The target is DDB_G0274223, a glutathione S-transferase domain-containing protein from Dictyostelium discoideum. Its site combines the loop residues K7 to D9, S35, I36, T71 to E73 and R211 with the strand residue T37 and the helical residues E31 to H34, Q90 to Y92 and D212.

Target sequence: MIEINNKVDYIFYTNNTPNTYKIKLILLELEKKHSITFESRYINITKKENYSDEFVKINPNKKVPAIVDQTGEKPFVVFESVSILIYLAQKYNTFLPDFKTNPHENSDVITWAVWQAANLGPAFGQYFHFSYFSPTVQEYSLHRFNNEAQRVLRLLDDRLSVSQYIGGNEFSIADIASAGWLLYLNFAPIYKATKERFPHIFKWLDLINQRDAVKEINQSISEGFKTFNPSALRALFTDDPELINAKAPIGIENVVLKYD

Starting binder, a nanobody (VHH): QVQLVESGGGLVQAGGSLRLSCAASESISSFYTMGWFRQAPGPEREFVATIYVKSGSAYYRNSVKGRFTISRDNAKNTVYLQMNNMKPEDTAVYYCAARRRPTAKDPIVIIYWGQGTQVTVSS

Backbone model:
Amino acid sequence: MIEINNKVDYIFYTNNTPNTYKIKLILLELEKKHSITFESRYINITKKENYSDEFVKINPNKKVPAIVDQTGEKPFVVFESVSILIYLAQKYNTFLPDFKTNPHENSDVITWAVWQAANLGPAFGQYFHFSYFSPTVQEYSLHRFNNEAQRVLRLLDDRLSVSQYIGGNEFSIADIASAGWLLYLNFAPIYKATKERFPHIFKWLDLINQRDAVKEINQSISEGFKTFNPSALRALFTDDPELINAKAPIGIENVVLKYD
Amino acid sequence: QVQLVESGGGLVQAGGSLRLSCAASESISSFYTMGWFRQAPGPEREFVATIYVKSGSAYYRNSVKGRFTISRDNAKNTVYLQMNNMKPEDTAVYYCAARRRPTAKDPIVIIYWGQGTQVTVSS
Repeated sequence: MIEINNKVDYIFYTNNTPNTYKIKLILLELEKKHSITFESRYINITKKENYSDEFVKINPNKKVPAIVDQTGEKPFVVFESVSILIYLAQKYNTFLPDFKTNPHENSDVITWAVWQAANLGPAFGQYFHFSYFSPTVQEYSLHRFNNEAQRVLRLLDDRLSVSQYIGGNEFSIADIASAGWLLYLNFAPIYKATKERFPHIFKWLDLINQRDAVKEINQSISEGFKTFNPSALRALFTDDPELINAKAPIGIENVVLKYD
Repeated sequence: QVQLVESGGGLVQAGGSLRLSCAASESISSFYTMGWFRQAPGPEREFVATIYVKSGSAYYRNSVKGRFTISRDNAKNTVYLQMNNMKPEDTAVYYCAARRRPTAKDPIVIIYWGQGTQVTVSS
């Protein structure tokens, strides 16, 4: 049974990961523009809280993010990160051009938001998994997802060479969707993504980093590195304590990746 | 037609206090939330405080927590903003705002605005 909280507009189920930062970002932006309020509820996937009977009623896919909209007569659940972005943008007529008056601009924003979920997220997520979480090196998989991550970064840099924001001339849910993953580049050259290699992505990062809501997400990312524990996730896949506690996948030091 | 009328603005010395009022043309119980925004010289209004009319729960921008208090009086159809320990950076035009619950016929959130009242904090 979904627990109602009449004190806030939205309940936001999160685990402070890239996909959940998309939703935190839009909620913070809407707080500023429309005085919306939300309560964050942490779902610990290493303790399988996403499989609880209570959470499965919220999201049958057993993942975060998900929201409960409490502003209407009855609570309403939305899950899938880009679906949540579209829902909120349409509800507040903000960060997504109206289809009836600006159908092509609407389509461009939705295209790049969906592109993020279908291309950037999976490429980065799998590359990150095999680079850091896998107990042992999986060389073919690491090469495959490195190549896809480089393709995605080049495509995005080319897009940003001719467009100020990812979806067009204005900040939109296209930017919010990709920011959940790309803000990590403020802290490390993950995927060898440097300003030298991708100058237009970094110009875009400089631009969106000026937003107060983005500054708050950057603080959360920085704090998240201090509490990051890959051993708990590795323990889901192996009982061997040497594999669980390794600093990096066993064998990764022997892999040479191509970035150009 | 919803009308929101602010009053209580003016000039105050740093460290001083003001109380803003927002009188609504209809029962405030018909609104989901009421609140205050402000606009200094610059492109956008910024959130200051909001109150859920039914529960009385209040939320504040971080820079005003502990200094500002929002409250409501249902009998008078009025929302108040008590501003204490005021600072020069609080100088702005303050706007009352109200939201209704979305419905099936009106699913887009519309904010009703007052005309604004000037608050100036001298150093």

Residues are numbered sequentially along each chain, without an antibody numbering scheme. All structures here are modeled, and every effect on binding is a prediction drawn from them rather than a measurement.

In the starting model, the binder's CDR2 lies against target K7 to D9 and T37, its CDR3 reaches D9, H34, T71, G72, K91 and Y92, and its CDR1 meets D9 and T71. Framework residues cover target K33 to S35. Each mutant is made from, and compared with, the best design so far, called the working design.

## Mutant 1: Y32→Q

With Y32→Q, the nanobody likely ranks above the starting design as a binder. In CDR1, Y32 hydrogen-bonds to target D9 and rests against T71. Glutamine gives up both contacts and instead hydrogen-bonds to the T71 backbone. A slimmer, flexible amide may suit this loop better than a ring, and D9 has other partners in binder Y52 and R99. The replacement enters the working design.

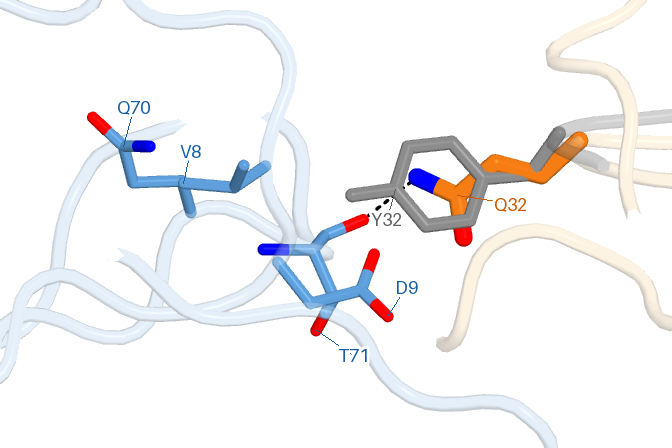
Y32→Q beside target V8, D9, Q70 and T71, with the old side chain gray, the new one orange and target residues blue. Each close-up shows one of several predicted models, with close polar atoms joined by dashes; the discussion ignores those that don't recur across predictions.

## Mutant 2: R101→L + P107→F

Relative to the working design, R101→L + P107→F seems to strongly disfavor complex formation. In CDR3, R101 lies against target G72 and hydrogen-bonds to the backbone of T71 and G72, while P107 only grazes K91. The mutant cannot be placed reliably on the target, so its contacts are unknown. Leucine has no side-chain donor for those bonds, and losing proline may loosen the loop. Either could be responsible, and neither is kept.

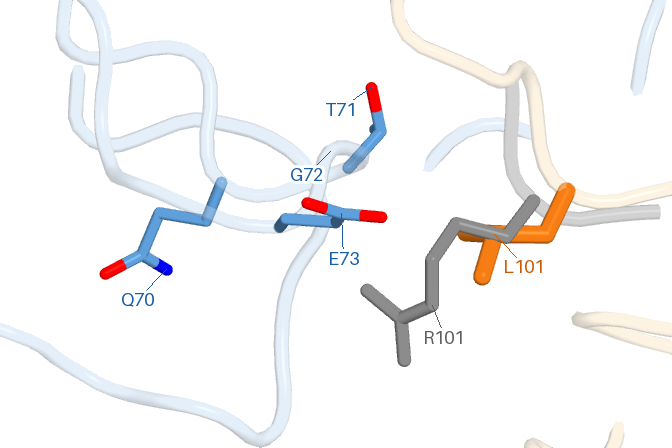
R101→L near target Q70, T71, G72 and E73.

## Mutant 3: R99→K + I108→N

If we introduce R99→K + I108→N, the model predicts much looser binding. Of these CDR3 residues, R99 forms a salt bridge with target D9, and I108 brushes Q90, K91 and N93. No dependable binding arrangement emerges for the mutant. Lysine retains the charge but lacks arginine's reach and broad guanidinium group, which D9 may require. The loss of a hydrophobic side chain at 108 could also contribute. The working design is unchanged.

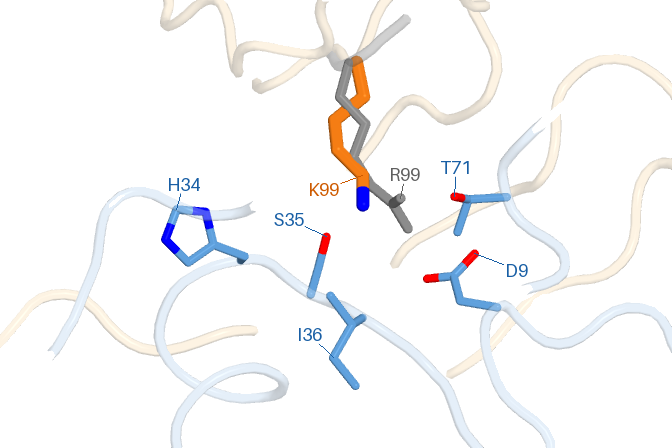
R99→K laid onto the earlier design's pose, with target D9, H34, S35, I36 and T71.

## Mutant 4: S57→L + A104→E

In a word, the prediction for S57→L + A104→E is better. In CDR2, S57 scarcely reaches target K7, whereas leucine settles against it, plausibly using the hydrocarbon portion of the lysine. Position 104 in CDR3 makes no persistent target contact as either alanine or glutamate. The contacts thus point to L57, although this pair cannot separate the effects. Both replacements are carried forward.

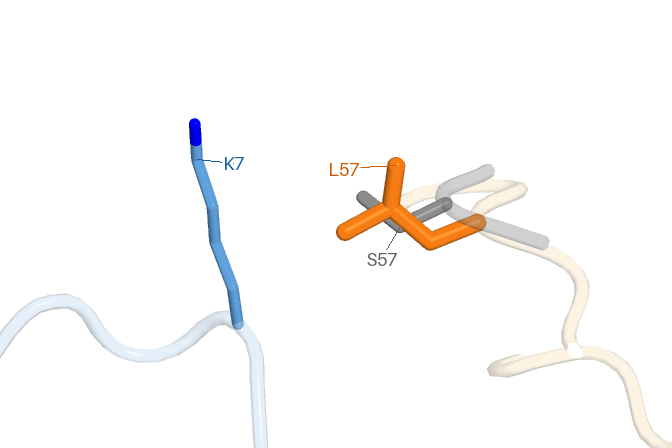
S57→L beside target K7.

## Mutant 5: Y52→P + P102→A

With Y52→P + P102→A, the nanobody likely ranks far below the working design. Y52 in CDR2 hydrogen-bonds to target D9 and T37 and leans on T37, while P102 in CDR3 rests on T71. The mutant's position on the target is unresolved. Proline at 52 removes the ring and hydroxyl and may distort CDR2, and alanine at 102 gives up both rigidity and contact surface. The pair is discarded, with the share of each unknown.

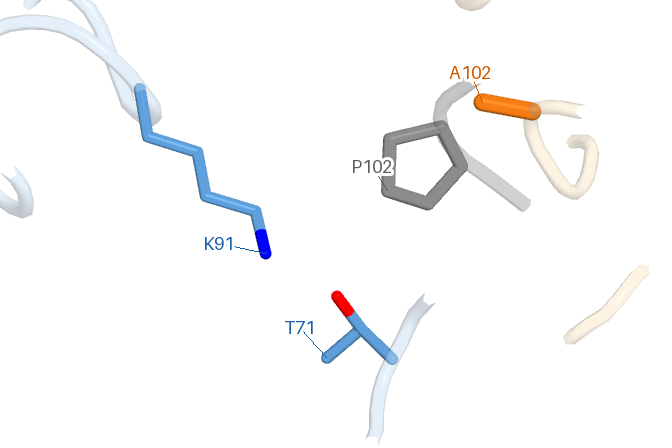
P102→A laid onto the earlier design's pose, near target T71 and K91.

## Mutant 6: V53→L + Y59→F

Relative to the working design, V53→L + Y59→F seems to leave complex formation about the same. Both positions lie in CDR2, and 53 has no lasting target contact before or after. Y59 hydrogen-bonds to the backbone of target K7 and lies against T37. Phenylalanine loses that bond but keeps T37 and adds contact with V8. The hydroxyl therefore appears dispensable, perhaps because the extra nonpolar contact compensates. With no predicted gain, neither replacement is adopted.

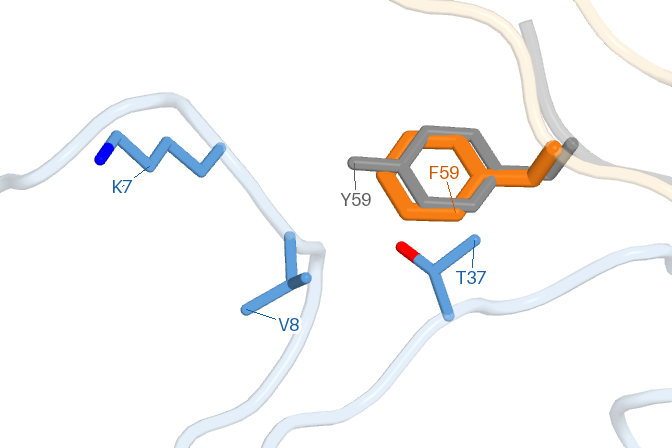
Y59→F beside target K7, V8 and T37.

## Mutant 7: Y52→L + V109→A

Introducing Y52→L + V109→A is expected to loosen binding greatly, and the mutant yields no trustworthy complex. Leucine cannot reproduce the hydrogen bonds from the Y52 side chain to target D9 and T37. In CDR3, V109 shares a backbone-to-backbone hydrogen bond with target K91 and nestles against K91 and Y92. Alanine could keep that bond in principle but offers less surface. Two separate parts of the interface may be weakened at once, and both original residues stay.

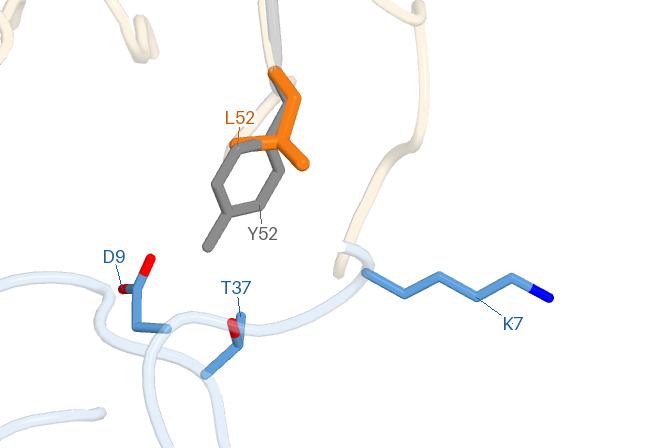
Y52→L laid onto the earlier design's pose, with target K7, D9 and T37.

## Mutant 8: Q32→N + P107→W

Put briefly, Q32→N + P107→W is predicted to be far worse. The shorter asparagine loses the bond from Q32 to the target's T71 backbone and only skims D9. Tryptophan, replacing a proline that hardly meets K91, lies against target G72, Y87 and K91 and hydrogen-bonds to Y87. Binder R99 also gains a bond to the H34 backbone, and binder I108 gains contact with K91.

These additions do not explain the result. The lost T71 bond may matter, or CDR3 may depend on its proline, which would also fit the mutant containing P107→F. Neither replacement is retained.

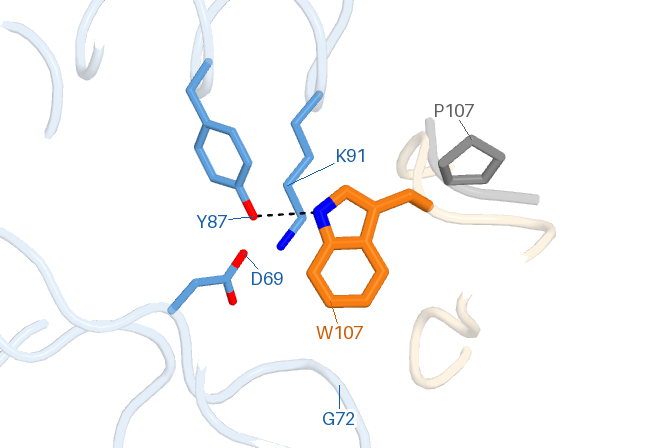
P107→W among target D69, G72, Y87 and K91.

## Mutant 9: K54→D + I108→R

With K54→D + I108→R, the nanobody likely ranks below the working design. Position 54 in CDR2 stays free of stable target contacts. Where I108 makes only glancing contact, arginine hydrogen-bonds to the backbone of target Q90 and forms a salt bridge with D98. The contacts alone do not account for the decline. Exposed polar bonds may gain little over bonds to water, or the charge reversal at 54 may carry a cost. The working design stands.

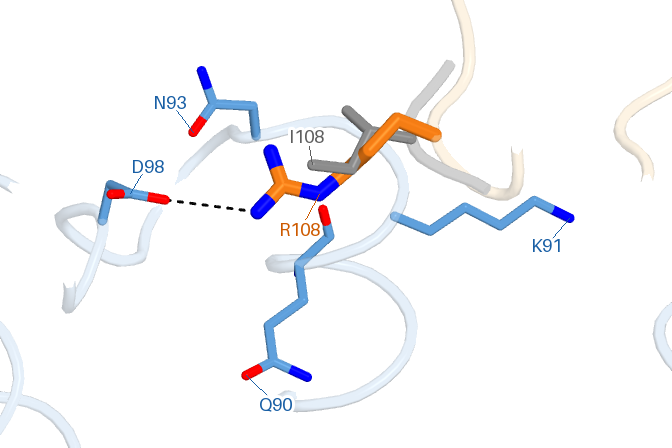
I108→R near target Q90, K91, N93 and D98.

## Mutant 10: Y52→R + Y59→W

Relative to the working design, Y52→R + Y59→W seems to disfavor complex formation considerably. Arginine exchanges the tyrosine's contacts with target D9 and T37 for a salt bridge to D9 and a hydrogen bond to the N6 backbone. Tryptophan covers K7, V8 and T37 but loses the bond to the K7 backbone, and binder R99 gains a bond to the S35 backbone.

Since F59 also lacks the K7 bond without evident cost, the loss of Y52 or the bulk of tryptophan is a likelier cause. Both replacements are set aside.

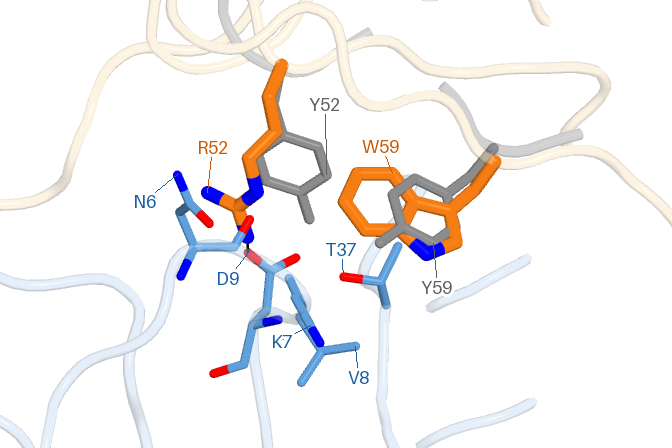
Y52→R + Y59→W beside target N6, K7, V8, D9 and T37.

## Mutant 11: R100→E

If we introduce R100→E, we can expect much looser binding in the model. Neither residue at this CDR3 position holds a target contact, but neighboring R101 loses its contact with target G72. The effect is presumably indirect: charge reversal may reshape the loop, or weaken its attraction to a site containing D9 and E73. R100 is retained.

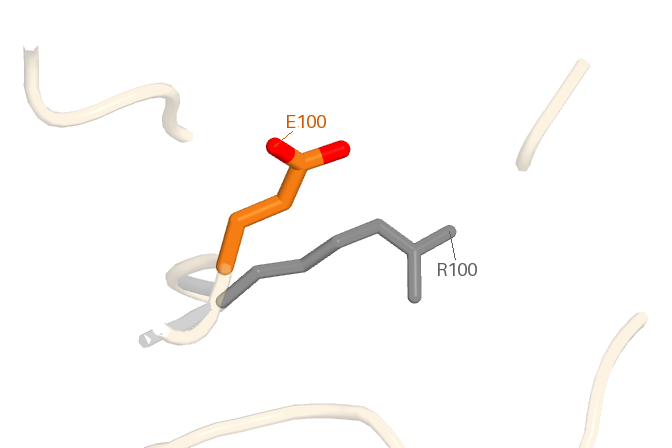
R100→E, with no target residue close enough to be drawn.

## Mutant 12: L57→T

The one-word prediction for L57→T is worse. Leucine lies against target K7, which the shorter, more polar threonine hardly reaches, much like the original serine. The binder's framework also loses contacts, between E46 and target K32 and between F47 and target E31. This single replacement supports the inference that a longer hydrophobic side chain at 57 helps seat the nanobody. L57 remains.

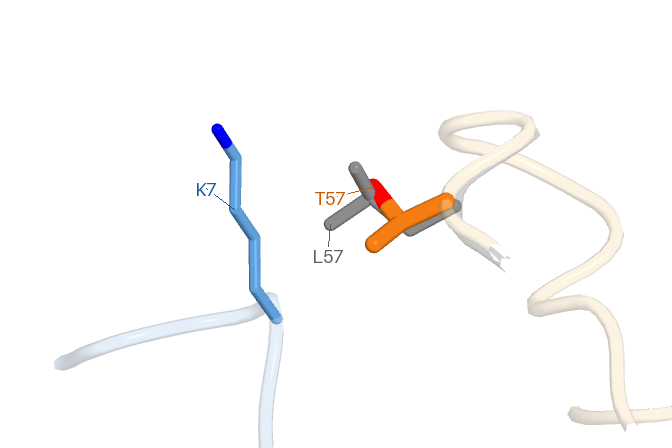
L57→T beside target K7.

## Mutant 13: R101→K + I111→E

With R101→K + I111→E, the nanobody likely ranks above the working design. By this stage R101 simply rests against target G72, and lysine preserves both that contact and the charge. At 111 in CDR3, glutamate keeps isoleucine's contact with target H34 and adds a hydrogen bond to it. Binder R99 also gains a bond to the H34 backbone. Better polar pairing around the histidine is a plausible explanation, although neither replacement is tested alone. Both are carried forward.

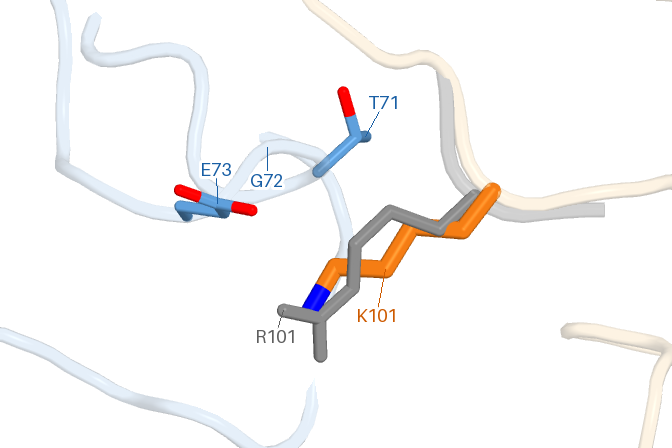
R101→K near target T71, G72 and E73.

## Mutant 14: Y59→V + R99→F

Relative to the working design, Y59→V + R99→F seems to strongly disfavor complex formation, and the model finds no credible placement. Valine lacks the hydroxyl with which Y59 bonds to the target's K7 backbone and may be too short to cover T37. Phenylalanine cannot reproduce the salt bridge from R99 to D9 or side-chain bonding to the H34 backbone. Either loss could suffice, and neither replacement is kept.

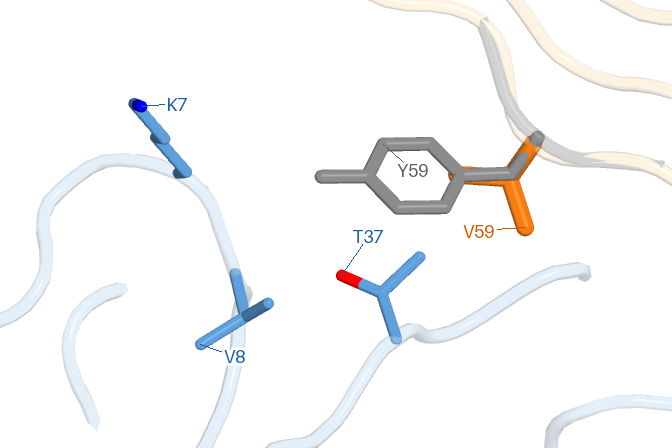
Y59→V laid onto the earlier design's pose, with target K7, V8 and T37.

## The final design

The best design overall is mutant 13, which carries Y32→Q + S57→L + R101→K + A104→E + I111→E. It is predicted to bind far better than the start, and its interface is modeled with confidence.

Final sequence: QVQLVESGGGLVQAGGSLRLSCAASESISSFQTMGWFRQAPGPEREFVATIYVKSGLAYYRNSVKGRFTISRDNAKNTVYLQMNNMKPEDTAVYYCAARRKPTEKDPIVIEYWGQGTQVTVSS

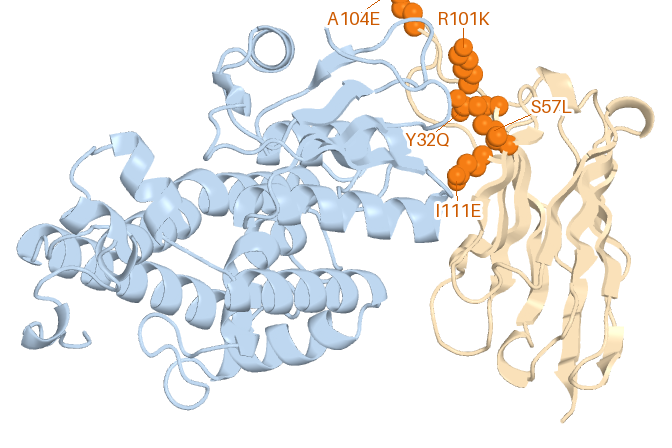
The whole final complex, with the target pale blue, the binder pale orange and side chains that differ from the start as orange spheres.

## What this target wants from a binder

Around target K7 to D9 and T37, the predictions favor tyrosine at binder position 52, a hydrophobic side chain of leucine's length at 57, tyrosine or phenylalanine at 59, and arginine at 99. Along the rest of CDR3, they favor a long basic residue at 101 against G72, P102 against T71 and K91, V109 against K91 and Y92, and glutamate at 111 to bond with H34. Glutamine is preferred at 32, although it holds no steady contact in the final model. The framework completes the interface in positions never varied here: F37, E46 and F47 cover target E31 to S35, and E44 forms salt bridges with K33 and R211.

The predictions argue most directly against glutamate at 100 and a short polar residue at 57. Replacing Y52, R99 or I108, or putting an aromatic residue in place of P107, also accompanies poorer predicted binding in every case, though always alongside a second replacement. Added contacts are not enough in these models when they come at the expense of established ones or, possibly, of the shape of CDR3.